# A nanobody and the surface of a THUMP-like domain

Let's begin with a glutamate. It sat on a strand of our target, a THUMP-like domain-containing protein from Actinomycetes, and it was the lone acidic residue in a site made mostly of hydrophobic side chains and arginines.

Here is the target: MAQREARLPWARRFVVTEAMPFNVKRLRAALRDRGVGRLTVKKRGVSIEPDQLRRQLRLKGDASATCVLTRAGSTQVALLVSGP

And here is the starting binder, a nanobody of 126 residues: QVQLVESGGGLVQAGGSLRLSCAVSGRTSSIFIVGWFRQAPGKEREFVAGILVDSGFTYVADSAKGRFTISRDNAKNSVYLQMDSLKPEDTALYYCAAIVGVRHAKLYTPESYDYWGQGTQVTVSS

Every structure and outcome you'll meet was computed, and none was measured in an experiment. Residues are numbered sequentially along each chain, without an antibody numbering scheme.

That glutamate was the target's E18. The binder's CDR3 ran alongside it, making backbone hydrogen bonds to its neighbours T17 and A19, while CDR1 and CDR2 covered hydrophobic surface nearby. At each step, a script mutated the best design so far.

## The loops along the target's strand

Step 1 made V102→M and A105→R in CDR3. The valine had rested on the target's P21, T75 and V77, and the alanine's backbone had paired with target A19. Incorporating the two was predicted to reduce affinity, so the starting design stayed. The backbone bond survived, but methionine lost target T75. Either longer side chain may have fitted poorly.

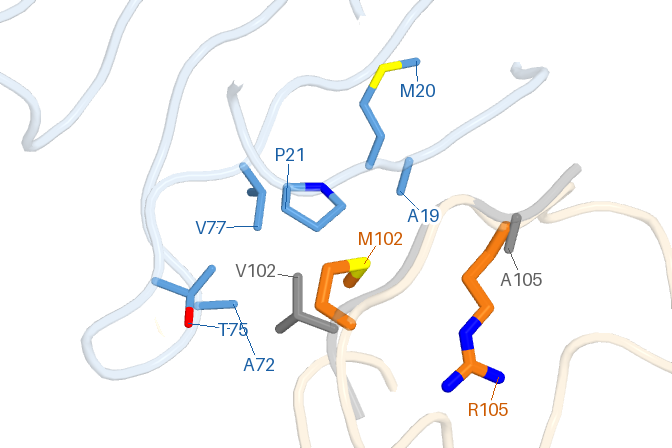
V102→M and A105→R near target A19, P21, T75 and V77, with old side chains gray, new ones orange and target residues blue. Each close-up shows one of several predicted models, with close polar atoms joined by dashes; the text counts only contacts that most of the models share.

Step 2 made Y59→W in CDR2, where tyrosine had leaned on target V16. When binding was modelled, the result was a gain over the starting design, and W59 was carried forward. Curiously, tryptophan only grazed target L79, and binder F57 let go of target V16, while binder H104 gained a hydrogen bond to target R26. The contacts at the mutated position didn't explain the gain.

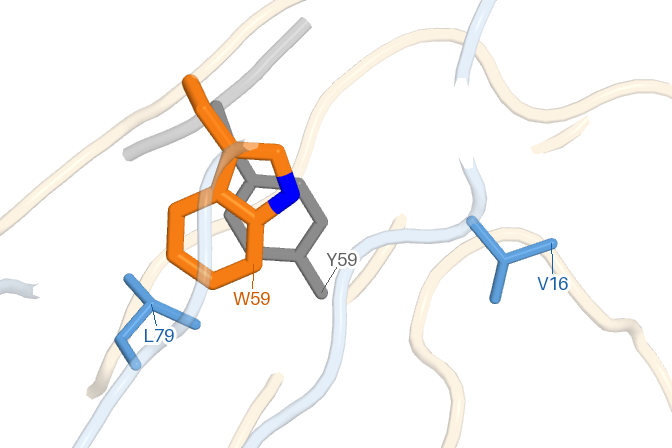
Y59→W beside target V16 and L79.

Step 3 paired A105→S with K106→I in CDR3. The alanine had bonded to the backbone of target A19, and the lysine had lain against target V16 and E18. Taken as a pair, they appeared binding-neutral in the prediction and were not kept. Serine preserved the backbone bond and isoleucine touched only target E18, while binder H104 lost its bond to target R26. Apparently the lysine's charge was dispensable here.

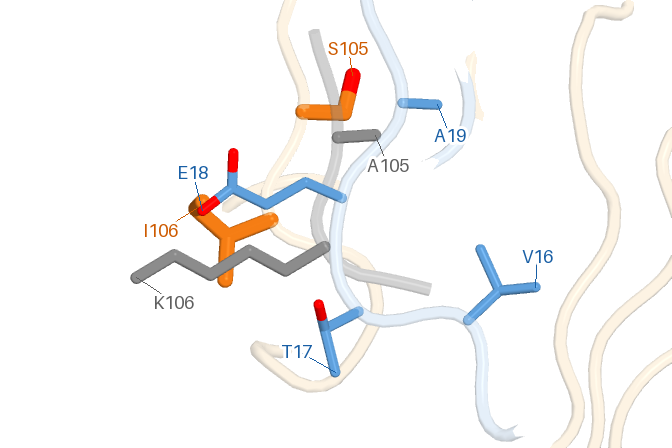
A105→S and K106→I along target V16, T17, E18 and A19.

Step 4 tried V102→I, at the valine touching target P21, T75 and V77. With isoleucine present, the binder's grip was expected to hold about level, and valine stayed. Isoleucine traded target V77 for A72, which suggests that one hydrophobic contact stood in for another.

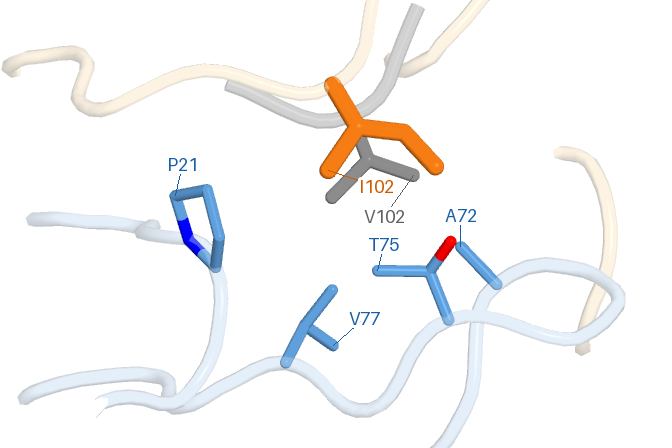
V102→I among target P21, A72, T75 and V77.

Step 5 combined F57→Y in CDR2 with L107→R and Y108→G in CDR3. On the target, the phenylalanine had covered V68 and L79, the leucine T17 through A19, and the tyrosine T17. For the modelled complex, this was a strongly affinity-reducing change, and it was dropped. The binder shifted. Its Y57 kept the old contacts, but R107 retained only the backbone bond to target T17, and G108 had no stable partner. Lost packing along the strand was a likely cost.

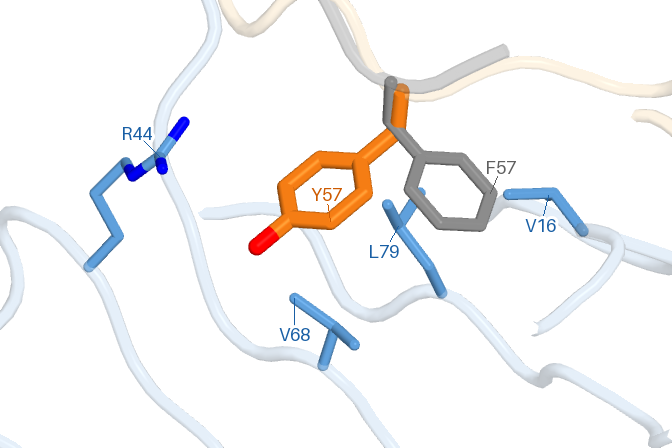
F57→Y near target V16, R44, V68 and L79, with the old binder laid onto the new pose.

Step 6 made R103→T and A105→L in CDR3. The arginine had only brushed target A19, M20 and P21, and the alanine had made its backbone bond to target A19. With these mutations, the binder was predicted to bind far less tightly, so neither was kept. Both positions held their contacts, yet the pose moved and binder H104 lost its bond to target R26. Perhaps leucine was too bulky so near the strand.

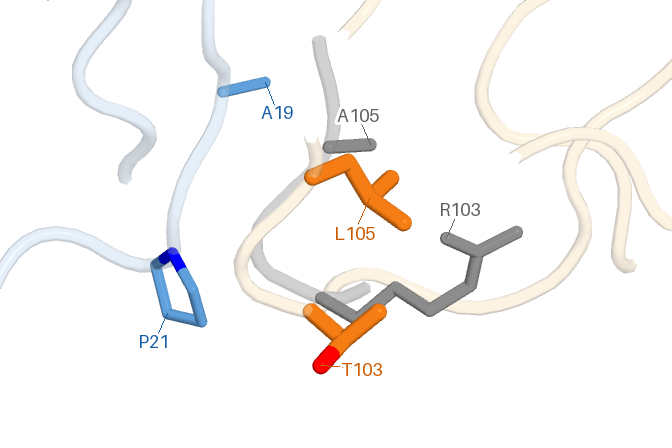
R103→T and A105→L beside target A19 and P21.

## The hydrophobic face and the glutamate

Step 7 brought F32→L in CDR1 and D54→E in CDR2. The ring had spanned target A19, A72 and V77, while the aspartate had touched target A72 and bonded to the backbone of G73. Incorporating these was predicted to cut affinity sharply, and they were discarded. Leucine merely skimmed the ring's partners, and glutamate kept the hydrogen bond but left target A72. Even conservative swaps, it seemed, could undo a close fit.

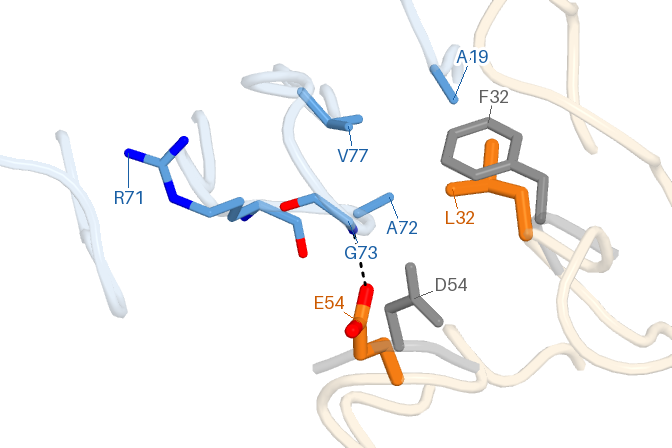
F32→L and D54→E near target A19, A72, G73 and V77.

Step 8 made F57→W, R103→D and K106→R. On the target, the phenylalanine had covered V68 and L79, the arginine had brushed A19 through P21, and the lysine had touched V16 and E18. When binding was computed, the result was a large loss against the best design so far, which stood. Tryptophan lost target L79, and aspartate made only glancing contact. Binder R106 formed a salt bridge with target E18 but also approached target R34, so repulsion may have offset the attraction.

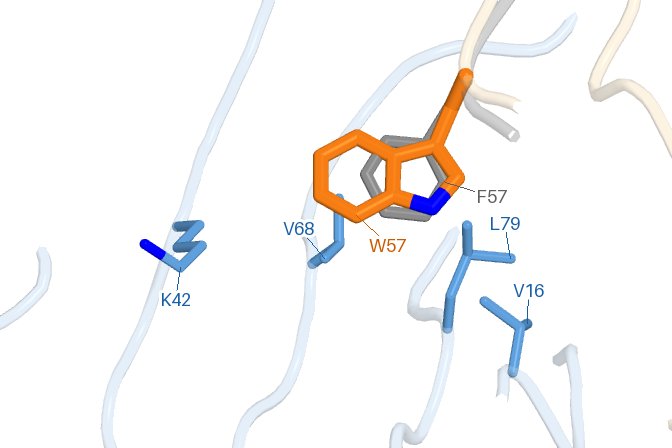
F57→W among target V16, K42, V68 and L79.

Step 9 combined V102→F, H104→R and K106→I. The CDR3 histidine had hydrogen-bonded to target E18 and R26 and lain against M20 and R26. The valine had met target P21, T75 and V77, and the lysine V16 and E18. Taken together, the mutations appeared to disfavor predicted binding and were left behind. Phenylalanine settled on target A72 and T75, and isoleucine on E18. Arginine made a salt bridge to target E18 but gave up R26, plausibly because a positive side chain suits only one of those partners.

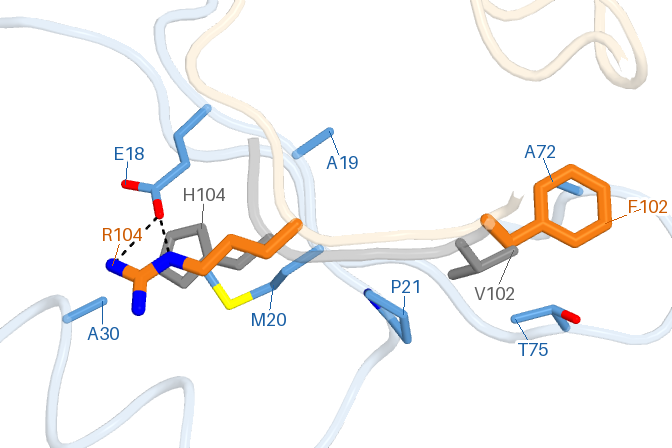
H104→R and V102→F near target E18, M20, P21, A72 and T75.

Step 10 made F32→V and I33→V in CDR1. The ring had covered target A19, A72 and V77, and the isoleucine had just reached A19. With both valines present, the binder's hold was expected to loosen greatly, so they were rejected. Binder V32 reached only target A72, and binder V33 made no lasting contact. The pose shifted, and binder H104 parted from target R26. As in step 7, a smaller residue at position 32 probably left the patch underfilled.

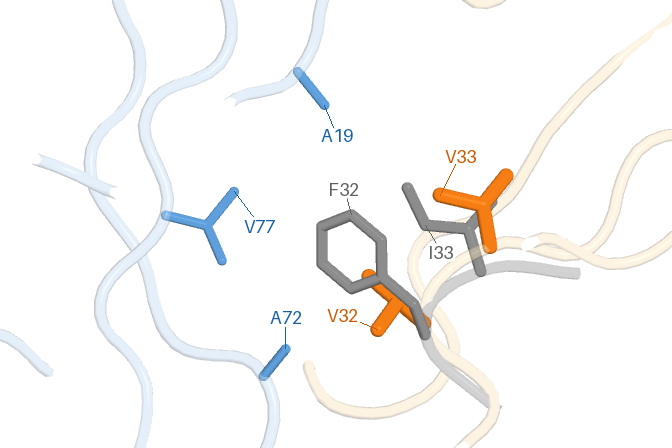
F32→V and I33→V facing target A19, A72 and V77.

Step 11 tried F32→Y, H104→V and A105→L. Their target partners had been A19, A72 and V77 for the ring, E18, M20 and R26 for the histidine, and the A19 backbone for the alanine. In the computed complex this was a severely affinity-reducing change, and it went no further. The binder could not be placed reliably, so there were no new contacts to interpret.

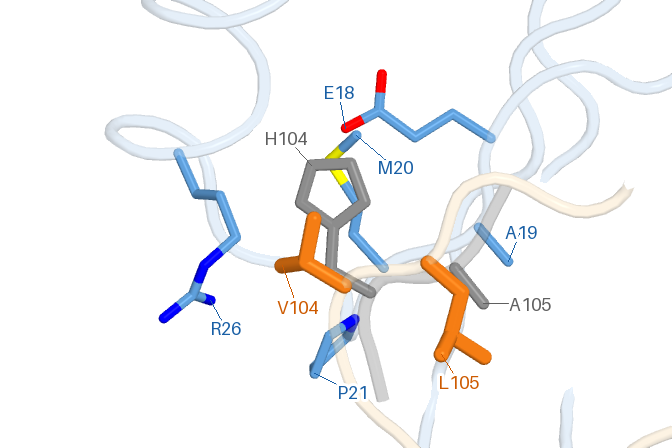
H104→V and A105→L with target E18, A19, M20, P21 and R26.

## The CDR2 side of the site

Step 12 made S55→D and F57→M. The serine had lightly touched target T70 and R71, and the phenylalanine had covered target V68 and L79. With this pair, the modelled binder appeared to bind more tightly, and it became the best design so far. In a shifted pose, aspartate formed a salt bridge with target R44 and a hydrogen bond to T70, and methionine kept target V68. Binder W59 now lay against target V16 and bonded to its backbone. Charge pairing and a more flexible neighbour may both have helped, but neither was tested alone.

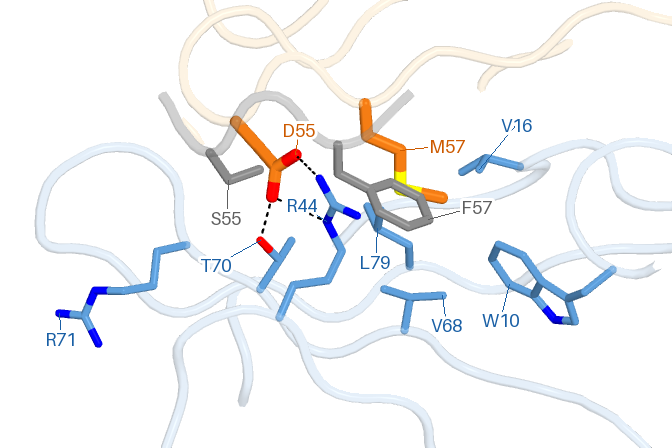
S55→D and F57→M near target V16, R44, V68, T70 and L79.

## CDR3 and its CDR2 neighbours

Step 13 made R103→P, Y108→L and S112→D, all in CDR3. The arginine had grazed target A19 through P21, the tyrosine had rested on target T17, and the serine had no regular partner. Incorporating the three was predicted to boost affinity, and all were carried forward. Their contacts were essentially unchanged and didn't explain the gain. Proline might have steadied the loop, but that is conjecture.

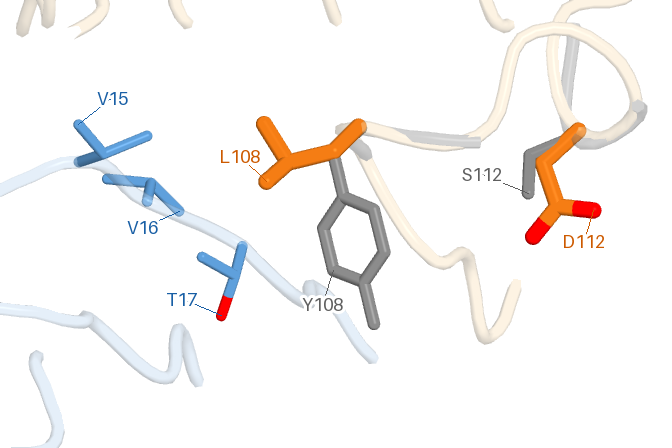
Y108→L and S112→D with target V15, V16 and T17.

Step 14 combined V102→F, H104→P and A105→L. On the target, the valine had touched P21 and T75, the histidine E18, M20 and R26, and the alanine the A19 backbone. When binding was modelled, the result was a heavy loss, and the best design so far remained. No dependable pose emerged. Proline cannot make histidine's side-chain hydrogen bonds, though the added bulk on either side could also have mattered.

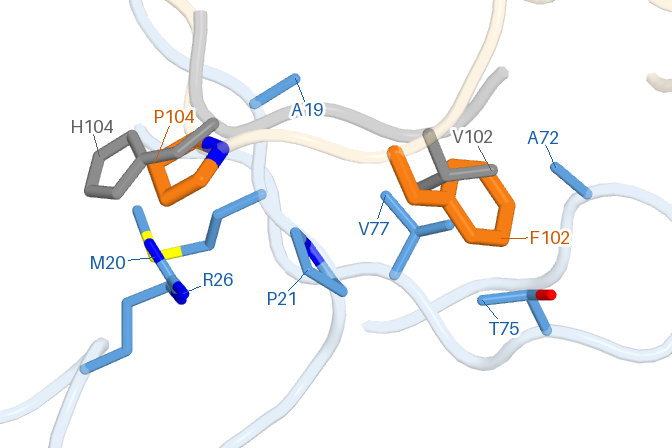
V102→F and H104→P laid onto the earlier design's pose, near target M20, P21, R26 and T75.

Step 15 made M57→Y and V102→Q. By now the methionine had nestled among target W10, R44, V68 and L79, while the valine lay on target P21 and T75. Taken together, the mutations were predicted to disfavor binding strongly, and both were dropped. Tyrosine lost target W10. Glutamine hydrogen-bonded to target T75 and the A72 backbone but left P21. Polar groups must shed water to bind, and the new bonds may not have repaid that cost and the lost packing.

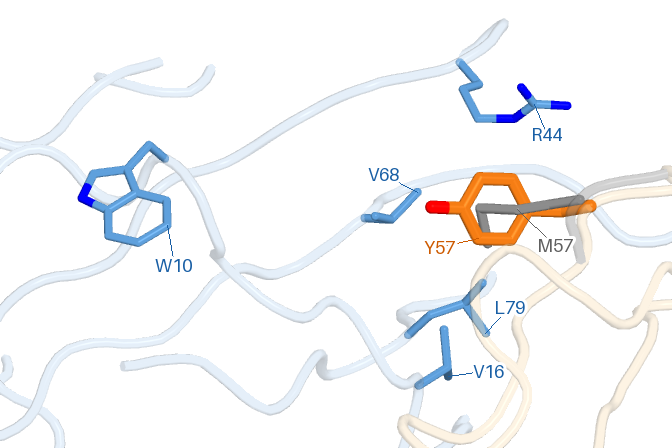
M57→Y among target W10, V16, R44, V68 and L79.

Step 16 tested A105→L alone, at the alanine paired with the backbone of target A19. With leucine present, the binder's hold was expected to loosen greatly, so alanine stayed. Leucine kept the bond and even added packing against target A19. However, binder W59 lost its bond to target V16, binder L107 its packing on target T17, and the binder's framework K65 its packing on target R13. The extra bulk seemed to unsettle contacts well beyond its own position.

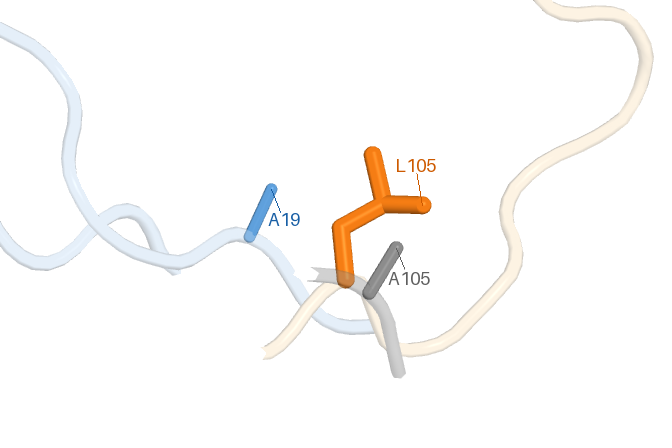
A105→L beside target A19.

Step 17 made W59→I. The tryptophan had covered target V15 and V16 and hydrogen-bonded to the V16 backbone. For the modelled complex, this was a strongly affinity-reducing change, and tryptophan was retained. Isoleucine touched only target V16, and binder K106 slipped off target E18. The likely reason is that isoleucine has neither the indole's broad face nor its hydrogen-bond donor.

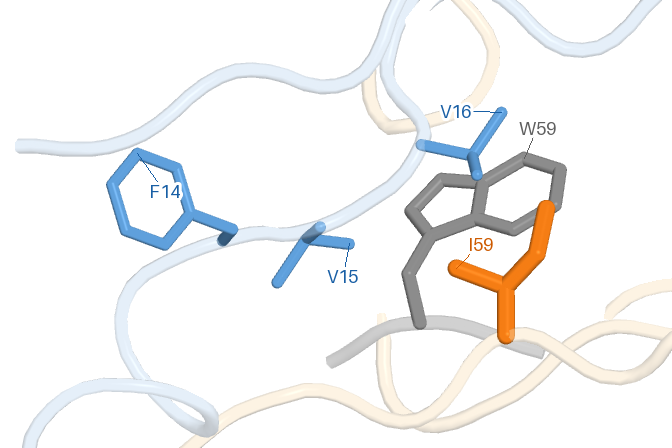
W59→I near target F14, V15 and V16.

## The whole interface

The overall best design came from step 13. It carried S55→D, F57→M, Y59→W, R103→P, Y108→L and S112→D, and was predicted to bind far better than the start.

Here is its sequence: QVQLVESGGGLVQAGGSLRLSCAVSGRTSSIFIVGWFRQAPGKEREFVAGILVDDGMTWVADSAKGRFTISRDNAKNSVYLQMDSLKPEDTALYYCAAIVGVPHAKLLTPEDYDYWGQGTQVTVSS

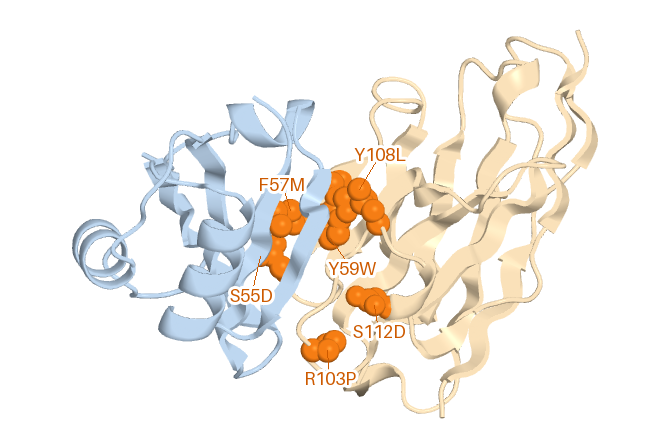
The final complex, with the target pale blue, the binder pale orange and side chains that differ from the start as orange spheres.

So what did this target want? Along its strand, the predictions favored a CDR3 paired backbone to backbone through positions 105 and 107, with a small residue at 105 and leucine packing at 107. Binder H104 suited the oppositely charged target E18 and R26, and valine or isoleucine at binder 102 suited target P21 and T75.

In the other loops, the predictions favored binder F32 across target A19, A72 and V77, with binder D54 reaching the backbone of target G73. They favored aspartate at binder 55, facing target R44, together with flexible methionine at binder 57. Tryptophan at binder 59, on target V15 and V16, had the most direct support, since single mutations ranked it above both tyrosine and isoleucine.

As for what to avoid, the clearest predicted penalties came from leucine at binder 105 and isoleucine at 59. Combined mutations also argued, less directly, against shrinking binder 32, placing larger rings at 57, putting long or aromatic side chains at 102, replacing H104, and stripping the packing from 107 and 108. A new salt bridge to our opening glutamate did not rescue predicted binding when contacts around it were lost.